# Substitutions in a minibinder against a Neptunomonas DUF2947 protein

The target is a DUF2947 domain-containing protein from Neptunomonas.

Target sequence: MNYTPINEYRYLWFYQHKDMPVPEDDLVQIKPLSSARASEIWALNISTDSLDASALAKDDWASKADTWLEKGFWQGAWDSDAEALPEVLAEFIQWEGNSIVYFCYAGEHIVETTWDVFRRHWKNFLFLDDGPLLIGKKRKEAVQFQQNGSFAVGKRP

Starting binder sequence: MKQTPKERKEGREQFKALMRRFAKKNGIPSSQERIFEFPELIKDPKDREEFEKLWDELVEKFQ

Predicted structure:
């Protein structure tokens, strides 16, 4: 089984937040991966040496400084009434709206959705964070979020 | 009623303050204060149970 049913997902409450409820039409496209499937995606795309998005191994592509091409600050936008992702991020990522994305909290904790759903509801995904990575299933662009409220955008190999 | 941006920020900070409280009590370095794996770092079963209870109470406030 590739997915954890959303009603069994421990962090469903991120998307049922009373101030930022995700509409049902979008919620059906927020798909937490099973631990087994998350581990496969993580090992193929992120790291075989770490399960921690905030503490990747030295040789992992996301740990290399030249991976990251632009930087910005997400916390200010998150704290505001603005609904859009920070401009640097939104201008860097030019994915089609139906592109599959993986929002990766850890090696066994990944949520699959579409680019359109993520960008409409990015604040819900970042309500609590451990420095998650956003990657596209078929795209090289990536975003690294940091607990200090900054982010970097770049390209993975 | 919709919370103001300030109230949302303060709400999220309550989760972080709870983690810092139990990290201090249990000698957990700030470098290991990771939200999704933090409860596993609390080795005292009574403290872990208390942390989980307080965490769940915070979650209820935001549903």
């Amino acid at each position: 089984m590739n997915y954890t049913p959303i009603n069994e997902y421990r962090y469903l409450w991120f998307y049922q937040h009373k101030d930022m409820p995700v509409p049902e039409d979008d919620l059906v496209q927020i798909k937490p991966l099973s631990s087994a499937r998350a581990s496969e995606i993580w090992a193929l795309n992120i790291s075989t040496d770490s399960l921690d998005a905030s503490a990747l191994a030295k040789d992992d592509w996301a740990s290399k400084a030249d991976t990251w091409l632009e930087k910005g600050f997400w916390q200010g936008a998150w704290d505001s009434d603005a609904e859009a992702l920070p401009e640097v991020l939104a201008e860097f990522i030019q994915w089609e709206g139906n592109s599959i994305v993986y929002f990766c909290y850890a090696g066994e904790h990944i949520v699959e959705t579409t680019w359109d759903v993520f960008r409409r509801h990015w604040k819900n995904f970042l309500f609590l964070d451990d420095g998650p990575l956003l990657i596209g299933k078929k795209r090289k662009e990536a975003v690294q979020f940091q607990q200090n409220g900054s982010f970097a955008v770049g390209k993975r190999p | 009623m919709k919370q103001t941006p300030k109230e949302r920020k303060e709400g999220r900070e309550q989760f972080k303050a709870l983690m810092r409280r139990f990290a201090k009590k249990n000698g957990i370095p700030s470098s290991q204060e990771r939200i999704f794996e933090f409860p596993e770092l609390i080795k005292d079963p009574k403290d872990r149970e208390e942390f989980e209870k307080l965490w769940d109470e915070l979650v209820e406030k935001f549903q």

All structures and binding outcomes described here are computed predictions, not experimental measurements.

## Helix 2 and the adjoining loop

The first candidate changes binder Phe36 to Tyr. This loop residue lies against target Tyr11, Phe14, Tyr105, His109 and Asp130, and its backbone hydrogen bonds to Asp130. As far as predicted binding goes, the substitution is strongly detrimental. The variant cannot be placed reliably on the target, which may mean that the site has little room for an added hydroxyl.

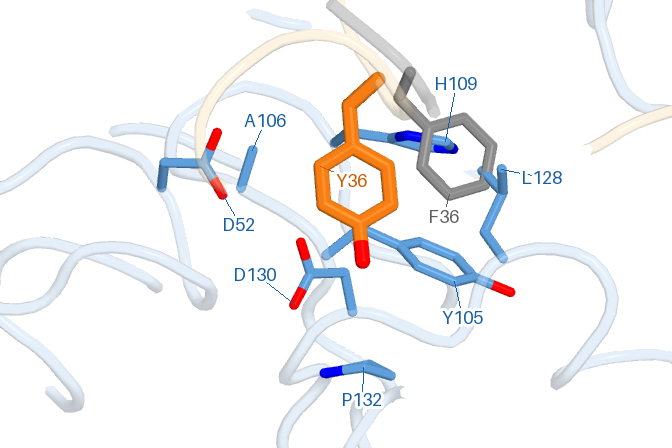
Binder Phe36 (gray) to Tyr (orange), with target residues in blue, including Tyr105, His109 and Asp130. Throughout, dashed lines are the polar contacts of just the one model drawn; only those that persist from model to model count as bonds in the text.

In helix 2, binder Arg34 forms a salt bridge with target Asp52, hydrogen bonds to Ser54 and touches Asp130. The Arg34 to Glu substitution greatly reduces predicted affinity. Again no dependable pose emerges. A carboxylate would probably be repelled by the two aspartates, and the starting design remains the reference.

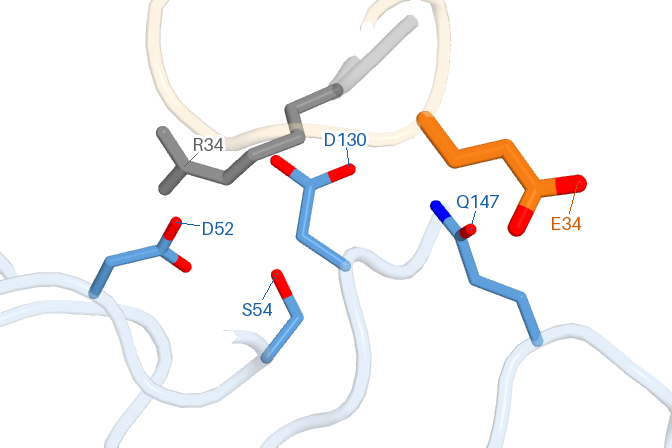
Binder Arg34 to Glu, laid onto the earlier pose beside target Asp52, Ser54 and Asp130.

## The chain ends and the target surface around His17

Binder Phe62, at the end of helix 3, rests on target His17 and shares a backbone hydrogen bond with Lys18. Were the binder to take on Phe62 to Gln, the expected result would be a large improvement in binding. Glutamine keeps both interactions, adds a hydrogen bond to target His17 and reaches Trp13 and Phe127. Elsewhere, binder Lys2 meets target Asp19, and binder Arg12 pairs with target Asp129. The amide likely helps by offering the histidine a polar partner, which a phenyl ring cannot do. This candidate becomes the reference.

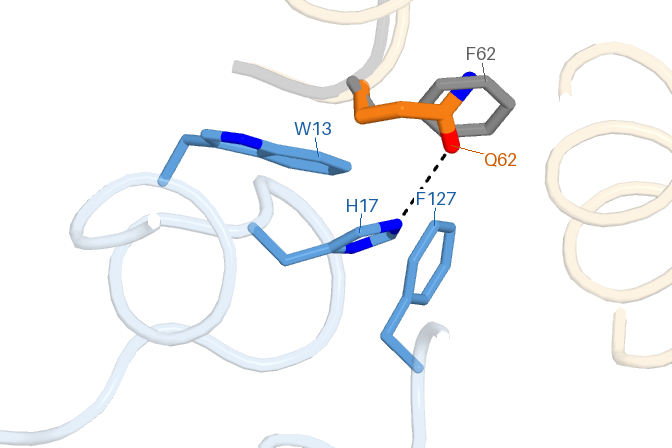
Binder Phe62 to Gln, with target Trp13, His17 and Phe127.

In the N-terminal loop, binder Gln3 contacts target Lys18 and Asp19, bonding to the latter through its backbone. Variant Gln3 to Ile, modelled against the target, shows a loss in affinity. Isoleucine touches target His17 and Asp19 without that hydrogen bond, and binder Lys2 leaves Asp19. A branched, nonpolar side chain may seat the loop poorly on this polar surface.

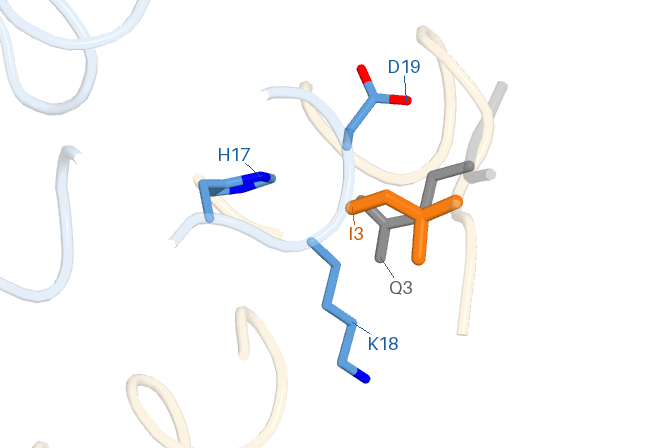
Binder Gln3 to Ile, with target His17, Lys18 and Asp19.

The binder's C-terminal Gln63 lies on target Trp13 and hydrogen bonds to Gln16. For predicted binding, Gln63 to Ile is beneficial. Isoleucine contacts both target residues, although the hydrogen bond is gone and binder Gln62 sits less closely against target His17. Nonpolar contact beside the tryptophan plausibly outweighs these losses. Ile63 joins Gln62 in the reference.

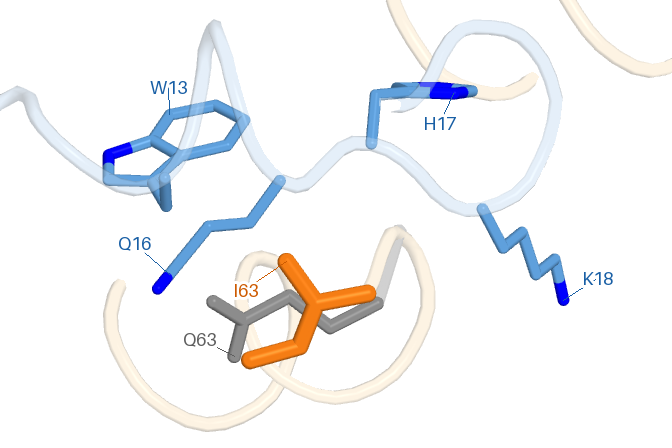
Binder Gln63 to Ile, near target Trp13 and Gln16.

Binder Gln62 now touches target Trp13 and Phe127 and hydrogen bonds to His17. The reverse substitution, Gln62 to Phe, sharply reduces computed affinity. The ring rests on target His17 and the backbone bond to Lys18 survives, but the other contacts disappear. This supports a specific role for the glutamine side chain, which is retained.

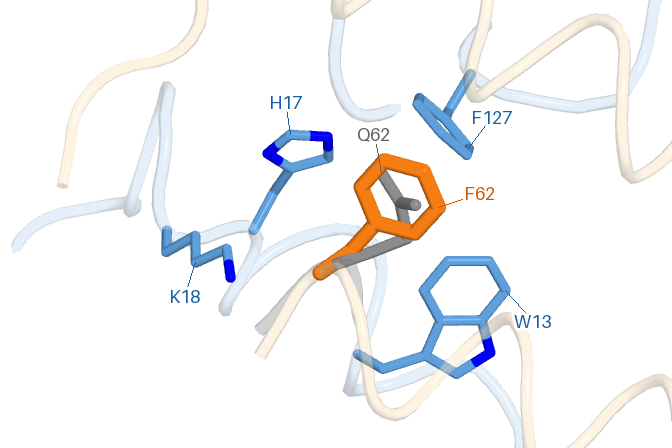
Binder Gln62 to Phe, with target Trp13, His17, Lys18 and Phe127.

## The target patch around Phe127 and Leu128

The next candidate applies Phe36 to Tyr to the current reference, where this binder residue contacts target Tyr11, Phe14, Tyr105, His109, Leu128 and Asp129. With this change, the predicted result is a loss of binding. Tyrosine touches only target Ala106 and His109, and the backbone bond to Asp130 is absent. The hydroxyl appears to displace the ring from its largely aromatic surroundings.

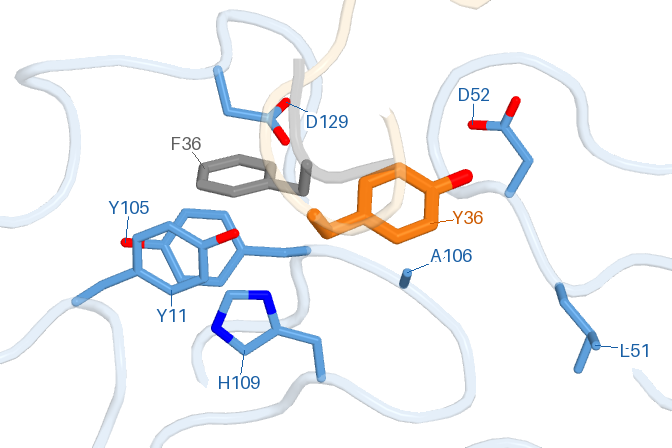
Binder Phe36 to Tyr, near target Tyr11, Tyr105, Ala106 and His109.

In helix 1, binder Phe15 sits against target Trp13, Phe127 and Leu128. Variant Phe15 to Tyr is computed to suffer a large loss in affinity. Only the Trp13 contact remains, and binder Ile35, Phe36 and Gln62 also lose contacts. The likely cause is the cost of fitting a hydroxyl into a hydrophobic patch.

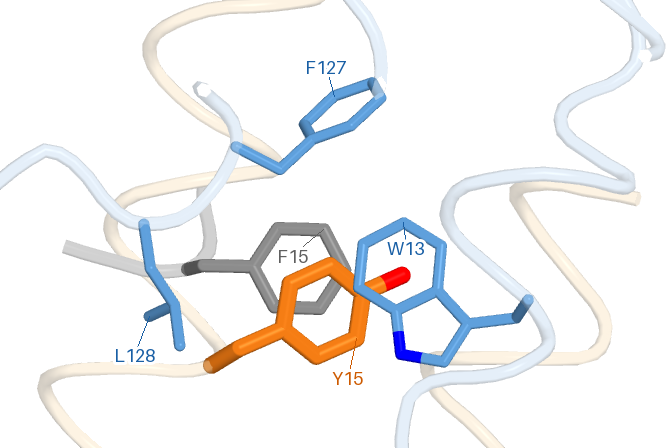
Binder Phe15 to Tyr, with target Trp13, Phe127 and Leu128.

One turn earlier, binder Arg12 lies along target Trp78 and Phe127, bonds to the Phe127 backbone and forms a salt bridge with Asp129. As far as modelled binding goes, Arg12 to Phe is detrimental. The ring reaches target Phe127 and Leu128 but makes neither polar interaction. Binder Pro5 gains a contact, while Arg8 and Lys9 give some up. A rigid ring may fit too poorly to repay what arginine provides.

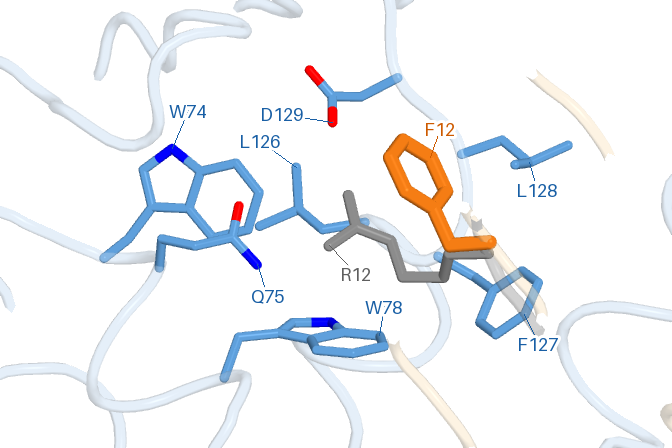
Binder Arg12 to Phe, near target Trp78, Phe127, Leu128 and Asp129.

Another candidate changes binder Arg12 to Met, starting from the same contacts with target Trp78, Phe127 and Asp129. The substitution enhances predicted affinity. The binder shifts its pose, and methionine settles among target Trp13, Phe14, Phe127 and Leu128. Binder Gln3 gains a hydrogen bond to target His17, while binder Arg8 loses its bonds to the target backbone at Trp78 and Ser80. Since phenylalanine is also nonpolar, the advantage probably lies in methionine's slim, flexible shape. Met12 is carried forward, and the shifted complex is now the reference.

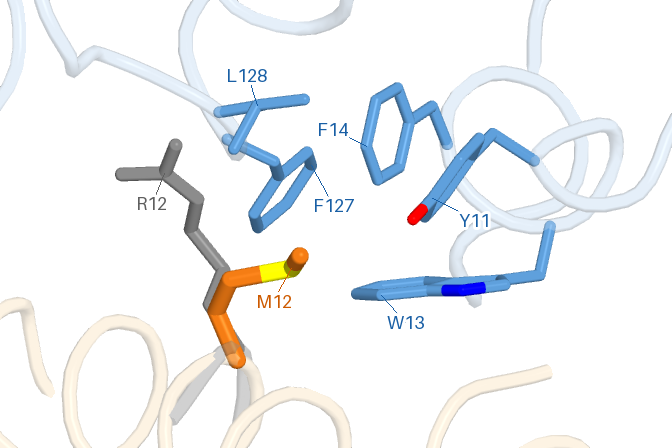
Binder Arg12 to Met, with the old binder laid onto the new pose beside target Trp13, Phe14, Phe127 and Leu128.

In this pose, binder Phe15 contacts only target Trp13. Were the binder to take on Phe15 to Asp, a severe loss of binding would be expected. No trustworthy complex is obtained. A short, charged side chain is presumably a poor replacement for a ring beside tryptophan, and aspartate also tends to destabilize helices.

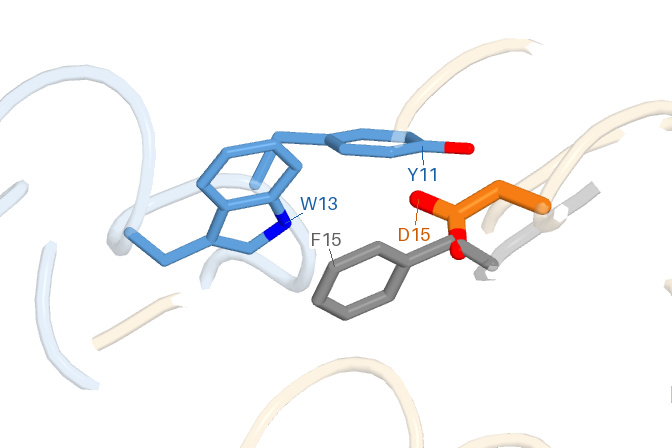
Binder Phe15 to Asp, with target Tyr11 and Trp13.

## The target loops at Arg10 and Glu108

Binder Phe51, in helix 3, only grazes target Arg10. Variant Phe51 to Gly shows a large loss in predicted affinity. Glycine makes no consistent contact with the target. Binder Met12 loses target Phe127, and the salt bridges from binder Lys16 to target Asp130 and from binder Arg34 to target Asp52 break. These distant effects suggest that Phe51 supports the binder's own fold, which glycine could loosen by removing bulk and adding flexibility.

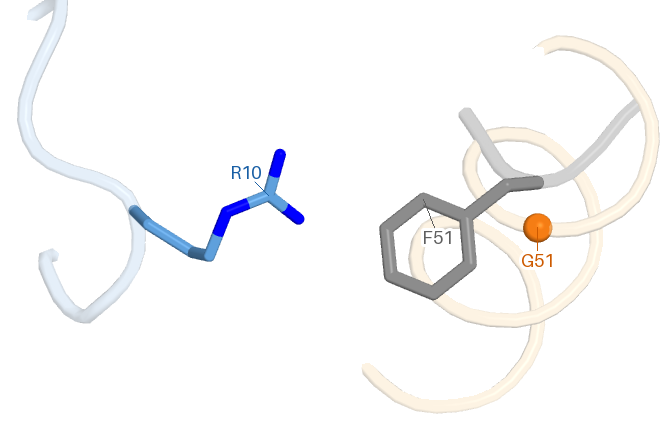
Binder Phe51 to Gly, with target Arg10.

Binder Pro39, a loop residue, rests against target Arg10. In terms of predicted binding, Pro39 to Gln is about neutral. Glutamine makes the same contact, so the proline ring seems dispensable here. The reference keeps Pro39.

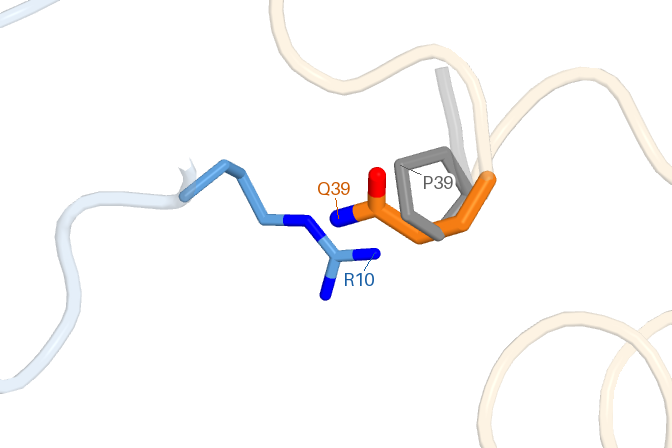
Binder Pro39 to Gln, with target Arg10.

Since the shift in pose, binder Phe36 touches only target Glu108. The Phe36 to Glu substitution leaves computed affinity essentially unchanged. Glutamate contacts target Thr4 and Tyr9, hydrogen bonds to Thr4 and pairs backbone to backbone with Glu108. Binder Arg34 and Ile35 gain contacts, but Lys16 and Arg34 lose their salt bridges to target Asp130. Gains and losses may cancel now that the ring has already left its aromatic site. The substitution is not carried forward.

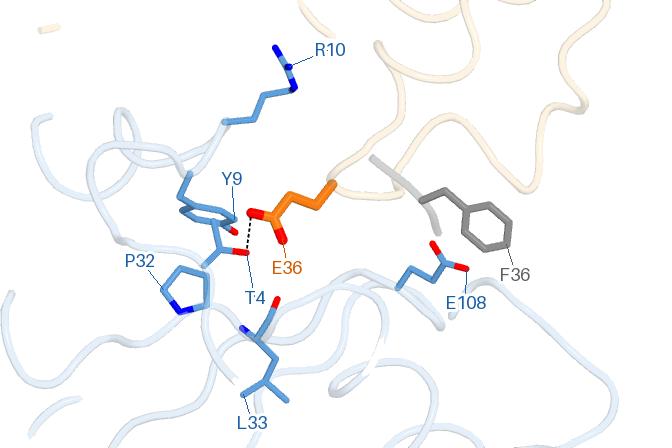
Binder Phe36 to Glu, with the old binder laid onto the new pose beside target Thr4, Tyr9 and Glu108.

## The target surface around Trp13

The next candidate changes binder Phe15, which leans on target Trp13, to Gln. The expected result is a loss of binding. Glutamine still touches Trp13 and even hydrogen bonds to it, but binder Trp55 loses its bond to the target Arg10 backbone, and binder Glu37 approaches the like-charged target Glu108. The new hydrogen bond apparently cannot make up for the ring.

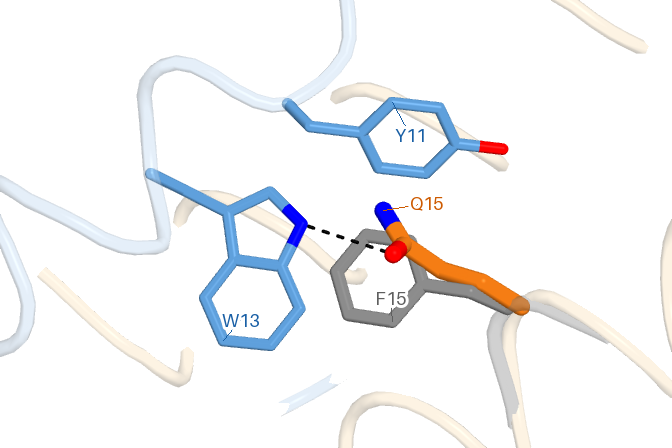
Binder Phe15 to Gln, with target Tyr11 and Trp13.

Changing binder Phe15 to Trp puts a larger aromatic group at the same contact with target Trp13. Modelled against the target, this variant loses affinity heavily. The indole contacts target Tyr11 and Leu128 instead of Trp13, and binder Arg8 and Trp55 lose interactions, despite gains at Lys16 and Arg34. Together with the other variants here, this suggests that the position needs both the size and the nonpolar character of phenylalanine.

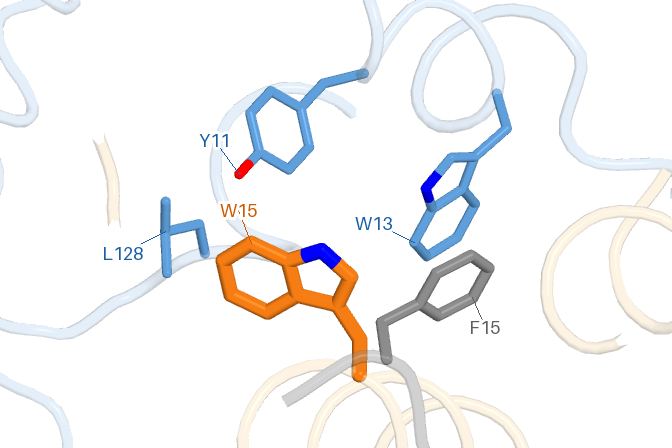
Binder Phe15 to Trp, with target Tyr11, Trp13 and Leu128.

With Met12 in place, binder Gln62 touches target Trp13 and hydrogen bonds to His17 and the Lys18 backbone. As far as predicted binding goes, Gln62 to Phe in this background is strongly detrimental. The ring contacts target His17 and Phe127 and the backbone bond persists, but the bond to His17 is lost. The pose shifts, drawing binder Met12 off target Trp13 and Phe14, while binder Phe15 and Ile35 meet target Leu128. Glutamine may therefore help hold the whole binder in position.

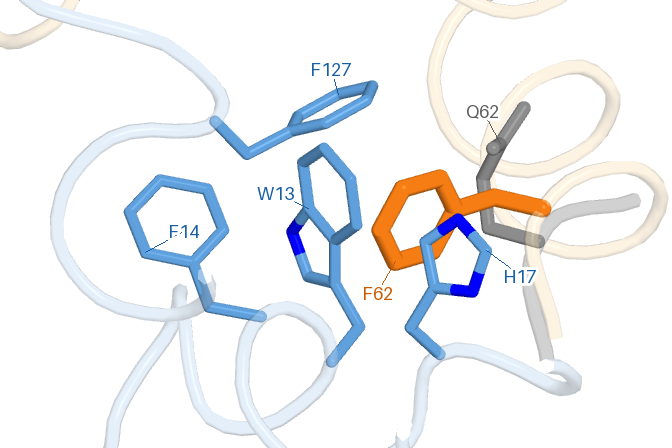
Binder Gln62 to Phe, with target Trp13, Phe14, His17 and Phe127.

## The interface as a whole

The best design combines Phe62 to Gln, Gln63 to Ile and Arg12 to Met. It is predicted to bind far better than the starting design, and its interface is modelled with confidence.

Final binder sequence: MKQTPKERKEGMEQFKALMRRFAKKNGIPSSQERIFEFPELIKDPKDREEFEKLWDELVEKQI

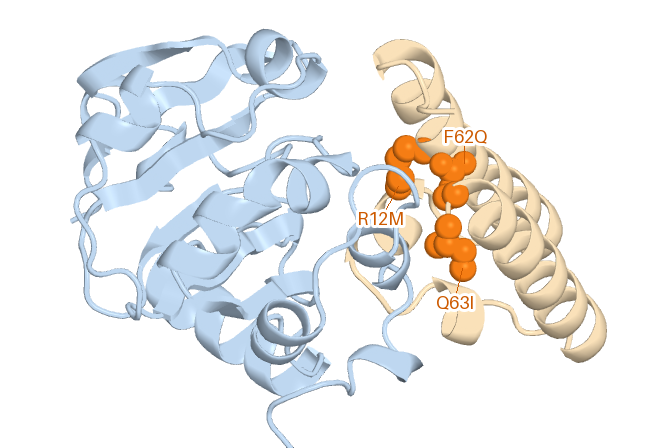
The final complex, with the target in pale blue, the binder in pale orange and the side chains that differ from the start as orange spheres.

The predictions favor a binder that surrounds target Trp13 with well-fitted nonpolar side chains: a flexible methionine at position 12, which also reaches target Phe14, Phe127 and Leu128, a phenylalanine at 15 and an isoleucine at 63. Beside them, they strongly favor glutamine at 62, where it hydrogen bonds to target His17. They also favor keeping polar Gln3 near target Asp19, positively charged Arg34 facing target Asp52 and Asp130, and bulky Phe51, probably for the sake of the fold. Binder Arg8, Lys16, Glu52, Trp55 and Val59 contact the target too, but no candidate tests them.

The predictions disfavor phenylalanine at binder positions 12 and 62, isoleucine at 3, glutamate at 34, glycine at 51, and larger or more polar residues at 15. Position 36 disfavors tyrosine while it occupies the aromatic site near target Tyr105, yet tolerates glutamate in the shifted pose, as position 39 tolerates glutamine. A position's predicted preferences are thus best judged against its current neighbours on the target.